# Antibody Fv variants against a FlgD/Vpr Ig-like domain-containing protein

The target was a FlgD/Vpr Ig-like domain-containing protein from a Gemmatimonadota bacterium.

Target sequence: MHANAPNPFNAETIISFDLPDAGEARLAVFNLAGQQVAQLIDRPLDAGHHTYRWNARTDDGRPLATGVYLYRLEALGMIRSGKRLLLR

Starting heavy (HC) and light (LC) variable domains, each numbered sequentially: VH: QVQLLESGGKLVKPGGSLRLSCAASGFTFSDFDMIWIRQAPGKGLEWISYINSDSSEIIYADSLMGRFTISRDNAKNSLYLQMNSLRTEDTAVYYCARDGDSGLRFFLYPEDFMHWGQGTLVTVSS VL: DIVMTQSPLSLPVTPGEPASISCRSSQSLVDSIGDNYLEWYLQKPGQSPQLLIYLASYRASGVPDRFSGSGSGTDFTLKISRVEAEDAGVYYCMQTWEDLGTFGGGTKVEIK

Modelled complex:
Amino acid sequence: MHANAPNPFNAETIISFDLPDAGEARLAVFNLAGQQVAQLIDRPLDAGHHTYRWNARTDDGRPLATGVYLYRLEALGMIRSGKRLLLR
Amino acid sequence: QVQLLESGGKLVKPGGSLRLSCAASGFTFSDFDMIWIRQAPGKGLEWISYINSDSSEIIYADSLMGRFTISRDNAKNSLYLQMNSLRTEDTAVYYCARDGDSGLRFFLYPEDFMHWGQGTLVTVSS
Amino acid sequence: DIVMTQSPLSLPVTPGEPASISCRSSQSLVDSIGDNYLEWYLQKPGQSPQLLIYLASYRASGVPDRFSGSGSGTDFTLKISRVEAEDAGVYYCMQTWEDLGTFGGGTKVEIK
Repeated sequence: MHANAPNPFNAETIISFDLPDAGEARLAVFNLAGQQVAQLIDRPLDAGHHTYRWNARTDDGRPLATGVYLYRLEALGMIRSGKRLLLR
Repeated sequence: QVQLLESGGKLVKPGGSLRLSCAASGFTFSDFDMIWIRQAPGKGLEWISYINSDSSEIIYADSLMGRFTISRDNAKNSLYLQMNSLRTEDTAVYYCARDGDSGLRFFLYPEDFMHWGQGTLVTVSS
Repeated sequence: DIVMTQSPLSLPVTPGEPASISCRSSQSLVDSIGDNYLEWYLQKPGQSPQLLIYLASYRASGVPDRFSGSGSGTDFTLKISRVEAEDAGVYYCMQTWEDLGTFGGGTKVEIK
């Protein structure tokens, strides 16, 4: 018996990033069909280190299932995009 | 601020072994996936190995599986490449590189998607 | 493995004239939100490679606007609108679709 899986209510994704200058930041999560399921950040941020603890829920509060999701971060004229496995 | 410094490259005879090291500074090493890339003289770039932040996923280029071993020591901010059964076609500059993010968290600078070291030269010759 | 094929292999260019480099991947690099996992690098003589373009079309910080990337899916192009002497070197495309990336074979740009 393997009981090491994370407790779904305690599972979360930690997002950390540094901004060299202050500016607008937008972070959104999409499912594999390309539909936006969450808008995590959409606001100006100061320069420096930022930590965001996301509870893996849609914008209307429903938990996201375990699976692969796409993320897109836009800040300071740059874009980071990628695939990320969510474990609940 | 981000620095990657490879070391250990030298002249080695065919069939020999060599261990390369990469010392990392200026970032939280344990948050990032790491890569070895090589370039033979006058040739193109080749990804040879990848290791994620906690060493739970390791990938080698097909031609190198079994002869090279990638490893990392997060307490020492160091990446390693153990190279065994060296051949003359392994002669190359070997680069340590930091991947842009990891699966559990990511570190964002607008200009720092992949950061490369200076490289260390390995020569395999009689 | 995803195979990346560049052309031409060598590109002599007169300063001030445009240059165009092609890159083709063996499988699609575009995701369902339209992002292409393709980067362009320049390696100048004696240096490690430097990033020019990410996500197929976005210039990295500090890269002059004479560099532009285009394409989607499997076919990609890097253009230099007016080549300068400092642009000499080897240009590589690289897929970032997989955790183990792969480079194209390189295109050597030489200033005549």

All structures and effects on binding were computed, and none was measured.

## HC E57Q and LC S32G

With HC E57Q and LC S32G, predicted engagement with the target was enhanced. In CDR-H2, Glu57 had no stable contact, while Gln57 grazed target Ala3. In CDR-L1, Gly32 gave up the serine's hydrogen bonds to the backbone of target Leu32 and Gly34. These contacts did not explain the gain. The variant became the reference.

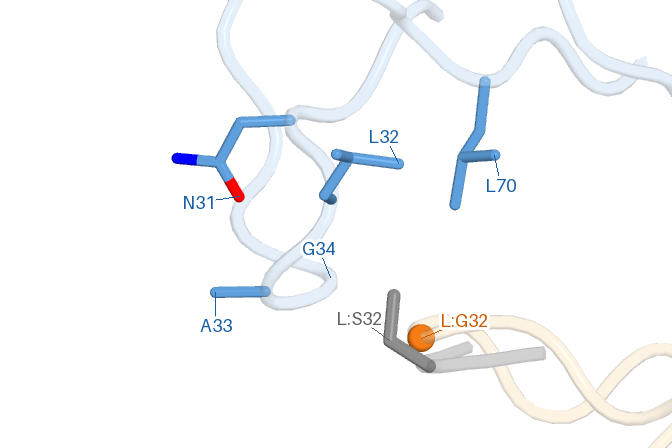
LC S32G near target Leu32, Ala33 and Gly34, with the old side chain gray, the new one orange and target residues blue. These views use one predicted model apiece and draw its polar contacts as dashes; only those that persist from model to model count as bonds in the text.

## HC F106L

HC F106L weakened the modelled interaction. Like phenylalanine, leucine at this CDR-H3 position packed against target Ile15 and Tyr71 and hydrogen-bonded to Ser16 through the backbone. It also reached Leu73, but the broad aromatic ring probably filled this hydrophobic patch better.

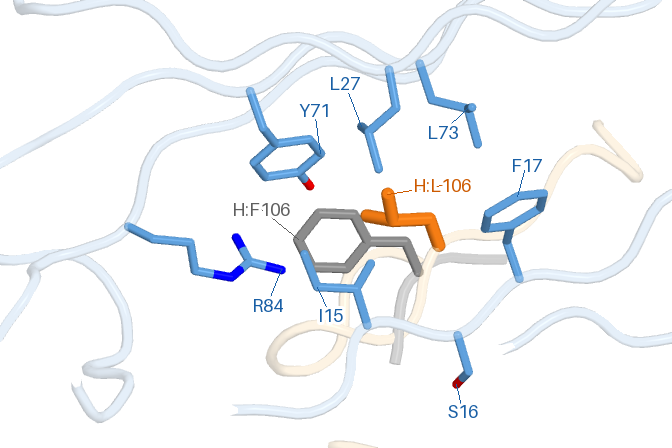
HC F106L with target Ile15, Ser16, Tyr71 and Leu73.

## HC L108Y and LC D35Q

The HC L108Y, LC D35Q variant was predicted to bind worse. HC Leu108 had nestled against target Leu73, Ala75, Met78 and Arg80, whereas tyrosine only brushed Asp18. LC Gln35 hydrogen-bonded to target Arg72 and Ser81 but lacked the aspartate's salt bridge to Arg72. The pose shifted, and either lost packing or lost charge could have been responsible.

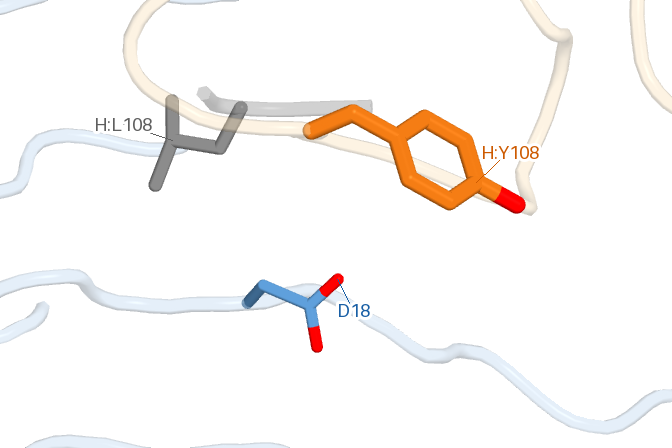
HC L108Y near target Asp18, with the old binder overlaid on the new pose.

## HC L108G and LC Y58S

For HC L108G with LC Y58S, the prediction was a severe impairment. Glycine removed the leucine's hydrophobic side chain, and serine removed the CDR-L2 ring that had rested on target Ile79. The variant could not be placed reliably, plausibly because it had lost packing on both chains.

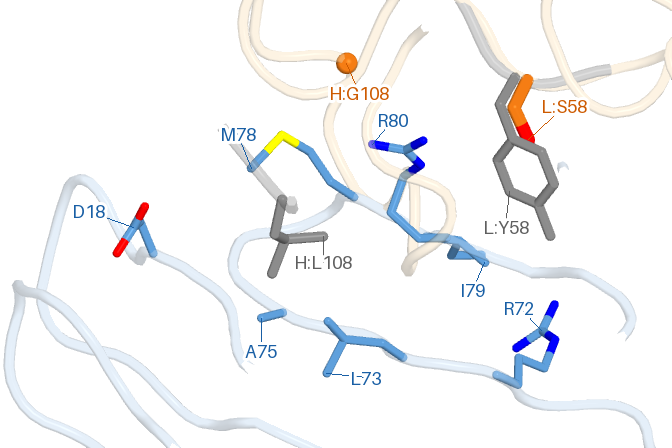
HC L108G and LC Y58S overlaid on the earlier pose, with target Leu73, Met78, Ile79 and Arg80.

## HC Y109M and LC E98I

Adding HC Y109M and LC E98I made predicted binding weaker. HC Met109 kept the tyrosine's contact with target Pro20 and added Met78. In CDR-L3, Ile98 lay against target Asn4, where glutamate had no consistent partner. The added packing left the decline unexplained.

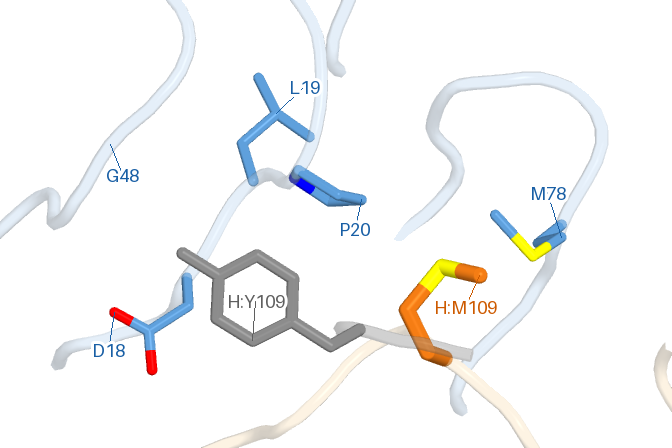
HC Y109M with target Pro20 and Met78.

## HC L104F

Once the binder took on HC L104F, its predicted engagement improved. Leucine had only skimmed target Ile14 and Ser16, but phenylalanine packed against Phe9, Ile15, Tyr71 and Arg84. The larger ring apparently suited this partly aromatic surface well enough to outweigh a lost salt bridge between HC Asp101 and target Arg80. The variant became the reference.

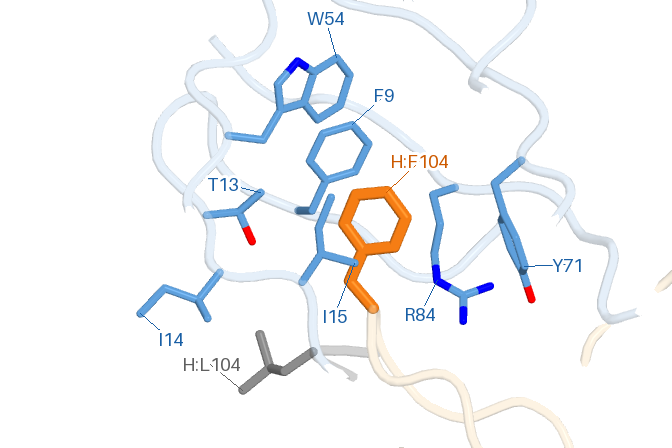
HC L104F with target Phe9, Ile15, Tyr71 and Arg84, the old binder overlaid on the new pose.

## HC D99G and LC D99N

HC D99G with LC D99N strengthened the modelled interaction. HC position 99 had no lasting contact in either form. LC Asp99 had hovered by target Ala5, Pro6 and Asn7, while asparagine, which can donate hydrogen bonds, formed one with the Ala5 backbone. HC Asp101 traded a hydrogen bond to target Tyr71 for a backbone one to Arg84. Neither mutation could be credited alone, and both entered the reference.

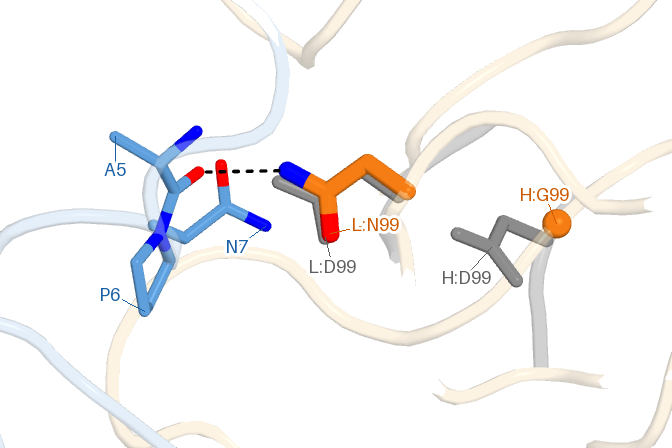
LC D99N and HC D99G, with target Ala5, Pro6 and Asn7.

## HC G100D

The HC G100D variant was expected to bind about as well as the reference. Glycine had no regular partner, whereas aspartate formed a salt bridge with target Arg84. HC Leu108 lost its packing on target Arg80, which may have offset the gain. The reference was kept.

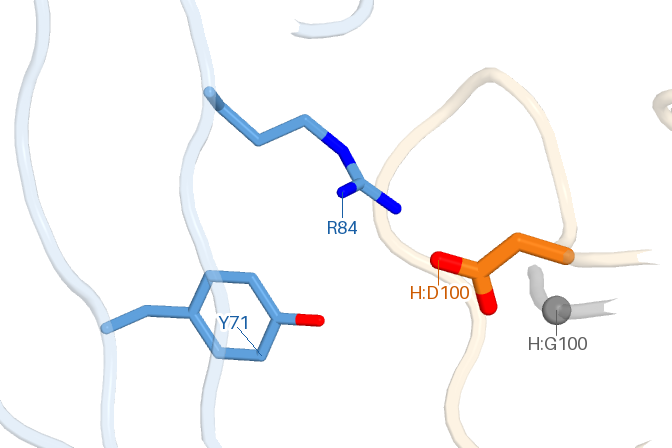
HC G100D with target Tyr71 and Arg84.

## HC F107Y and LC N99D

HC F107Y with LC N99D came out as a probable wash. HC Tyr107 kept a backbone hydrogen bond to target Arg80 and added packing on Asp18. The restored LC Asp99 hydrogen-bonded to the backbone of target Asn7 instead of Ala5, suggesting that this loop could accommodate either residue. Neither mutation was retained.

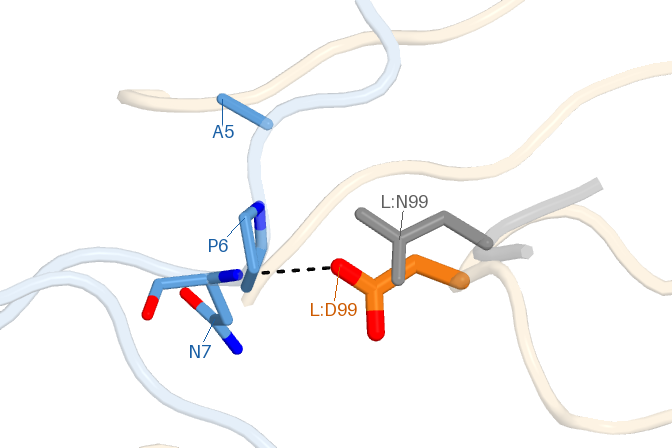
LC N99D with target Ala5, Pro6 and Asn7.

## HC I59Q

Adding HC I59Q made little difference to predicted binding. Glutamine in CDR-H2 preserved the isoleucine's packing on target Asn4 and added a hydrogen bond to it. That bond may only have replaced one with water, and the mutation was dropped.

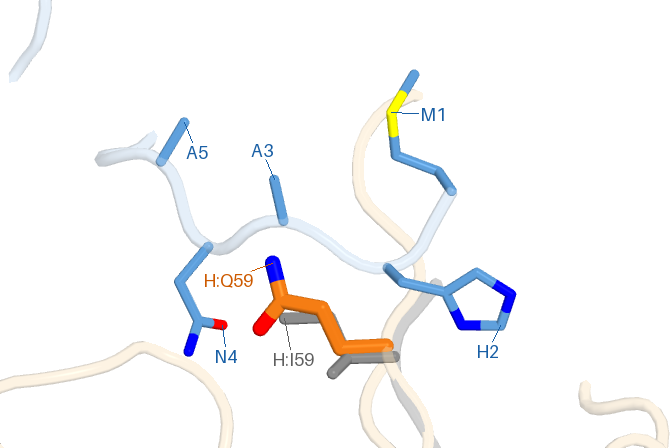
HC I59Q with target Ala3, Asn4 and Ala5.

## HC F113E, LC D31Y and LC G32Q

With HC F113E, LC D31Y and LC G32Q, predicted engagement was greatly impaired. HC Glu113 replaced aromatic packing on target Arg80 with a salt bridge, and HC Leu108 lost its hold on that arginine. LC Tyr31 extended the aspartate's Leu70 contact to target Leu32 and Lys83, while LC Gln32 pressed on Ala33. Losing the ring or crowding CDR-L1 may have hurt, but the effects could not be separated.

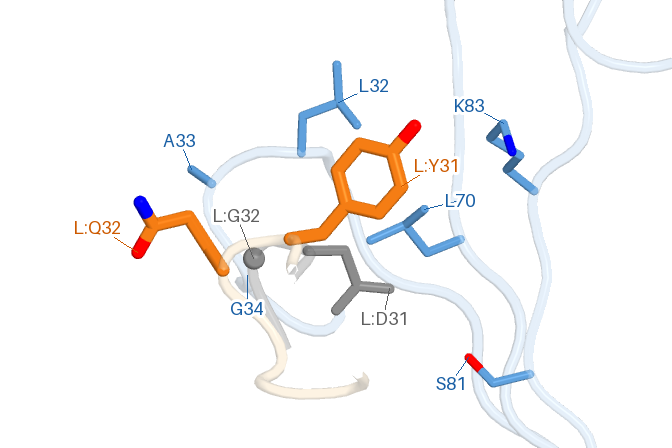
LC D31Y and G32Q with target Leu32, Ala33, Leu70 and Lys83.

## HC Y109S and HC E111D

HC Y109S with HC E111D left the modelled interaction essentially unchanged. Ser109 exchanged the tyrosine's packing on target Pro20 for a backbone hydrogen bond to Arg80, and position 111 remained without a stable partner. LC Tyr58 gained a hydrogen bond to target Arg72. Gains and losses seemed to balance, and the reference stood.

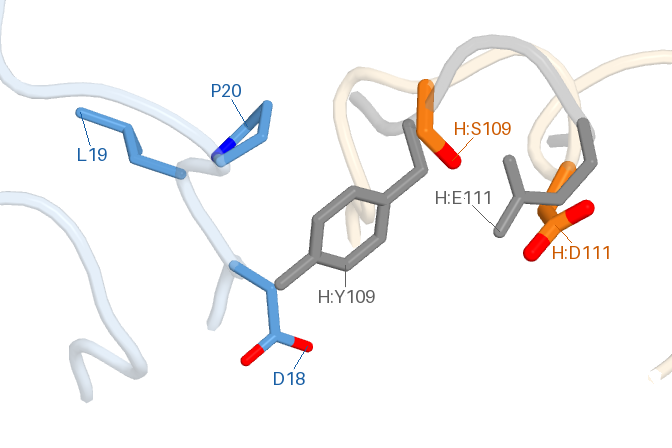
HC Y109S and E111D with target Asp18, Leu19 and Pro20.

## HC E111D and LC G32S

The HC E111D, LC G32S variant had about the same predicted binding as the reference, which stayed in place. HC Asp111 again found no partner. LC Ser32 recovered its hydrogen bonds to the backbone of target Leu32 and Gly34 and packed on Ala33. Both glycine and serine therefore appeared acceptable beside this loop.

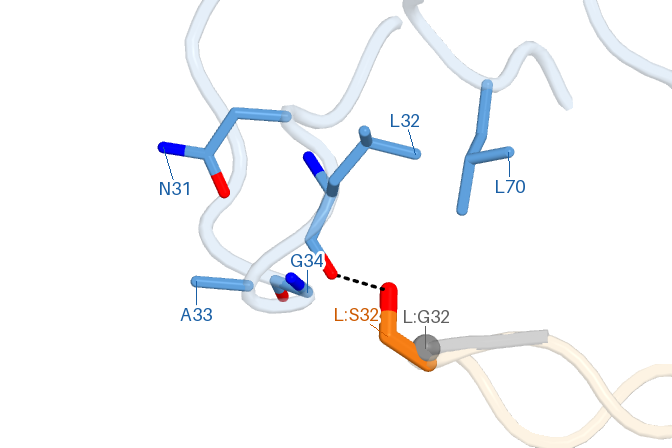
LC G32S with target Leu32, Ala33 and Gly34.

## HC S53H and HC G100D

For HC S53H with HC G100D, the prediction was no real change. Position 53 in CDR-H2 had no consistent contact as either residue. Asp100 now formed salt bridges with target Arg80 and Arg84, but these may have barely repaid the cost of stripping water from the charges. Neither mutation was kept.

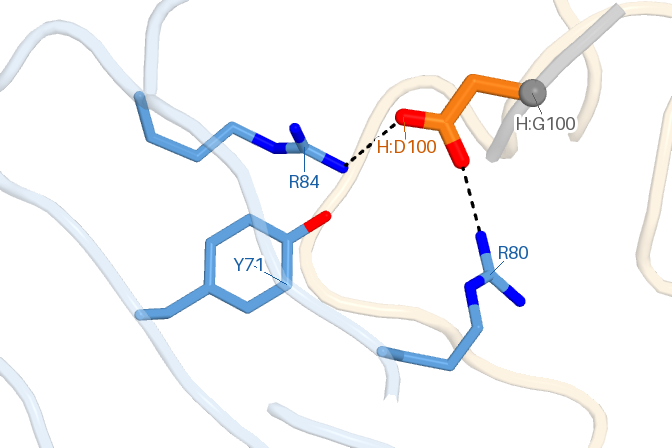
HC G100D with target Tyr71, Arg80 and Arg84.

## HC S102T and HC G103R

Adding HC S102T and HC G103R made predicted binding much weaker, and no reliable pose emerged. Ser102 had sat close to target Asn7 and Arg84, and the Gly103 backbone had hydrogen-bonded to Arg84. A branched threonine and a bulky, positive arginine probably fitted poorly beside that target arginine, though neither was tried alone.

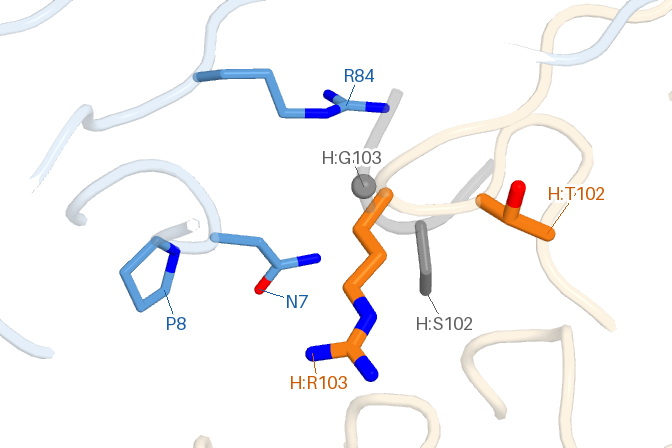
HC S102T and G103R with target Asn7, Pro8 and Arg84.

## HC G100D, HC Y109S and HC E111D

When the binder took on HC G100D, Y109S and E111D together, predicted engagement was enhanced. Asp100 only grazed target Asn7, Ser109 again swapped Pro20 packing for a backbone hydrogen bond to Arg80, and Asp111 stayed unpartnered. LC Tyr54, Tyr58 and Asn99 gained hydrogen bonds to target Arg80, Arg72 and Asn4, respectively, while HC Tyr50 lost one to Asn7. G100D and the other pair had each been neutral separately, so they may have jointly reshaped CDR-H3. The variant became the reference.

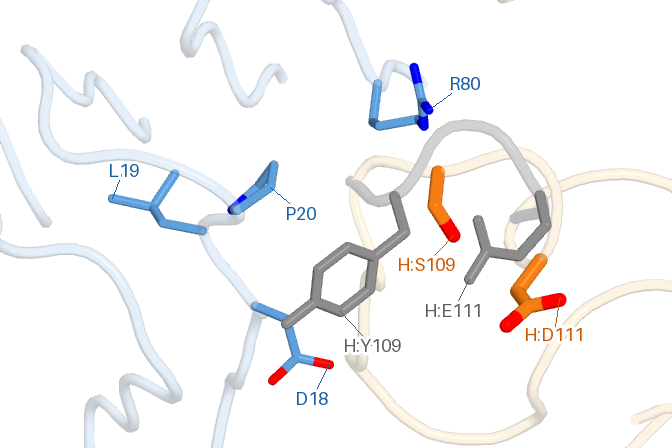
HC Y109S and E111D with target Asp18, Pro20 and Arg80.

## Final design

The last reference was the best design, with a confidently modelled interface and far better predicted binding than the start. It carried HC E57Q, D99G, G100D, L104F, Y109S and E111D, plus LC S32G and D99N.

Final sequence: VH: QVQLLESGGKLVKPGGSLRLSCAASGFTFSDFDMIWIRQAPGKGLEWISYINSDSSQIIYADSLMGRFTISRDNAKNSLYLQMNSLRTEDTAVYYCARGDDSGFRFFLSPDDFMHWGQGTLVTVSS VL: DIVMTQSPLSLPVTPGEPASISCRSSQSLVDGIGDNYLEWYLQKPGQSPQLLIYLASYRASGVPDRFSGSGSGTDFTLKISRVEAEDAGVYYCMQTWENLGTFGGGTKVEIK

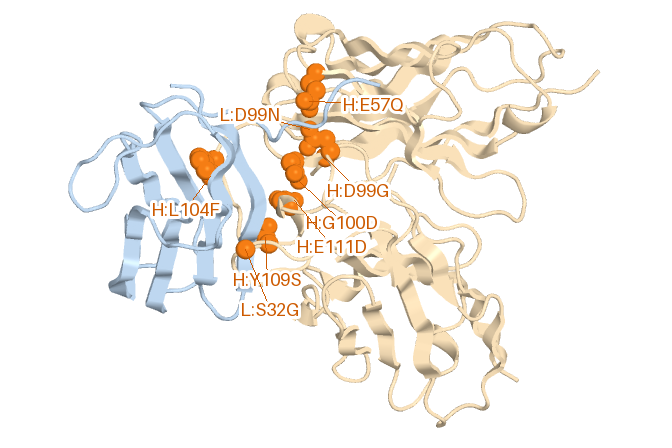
The final complex, with the target pale blue, the binder pale orange and side chains that differ from the start as orange spheres.

## What the target wants from a binder

The predictions favored a hydrophobic CDR-H3 with backbone hydrogen bonds to target Ser16 and Asp18. The clearest preferences were for phenylalanine over leucine at HC 104, against target Phe9, Ile15 and Tyr71, and at HC 106, against Tyr71 and Leu73.

Evidence from combined mutations supported keeping HC Leu108 against target Leu73 and Met78, HC Phe113 against Arg80, LC Tyr58 against Ile79, and an acidic LC Asp35 opposite Arg72. It also favored small residues at HC 102 and 103 and at LC 31 and 32.

The changes to avoid were those that stripped this packing or added bulk and positive charge beside target Arg84. An extra salt bridge or hydrogen bond did not reliably improve predicted binding, although mutations that were neutral apart could help in combination.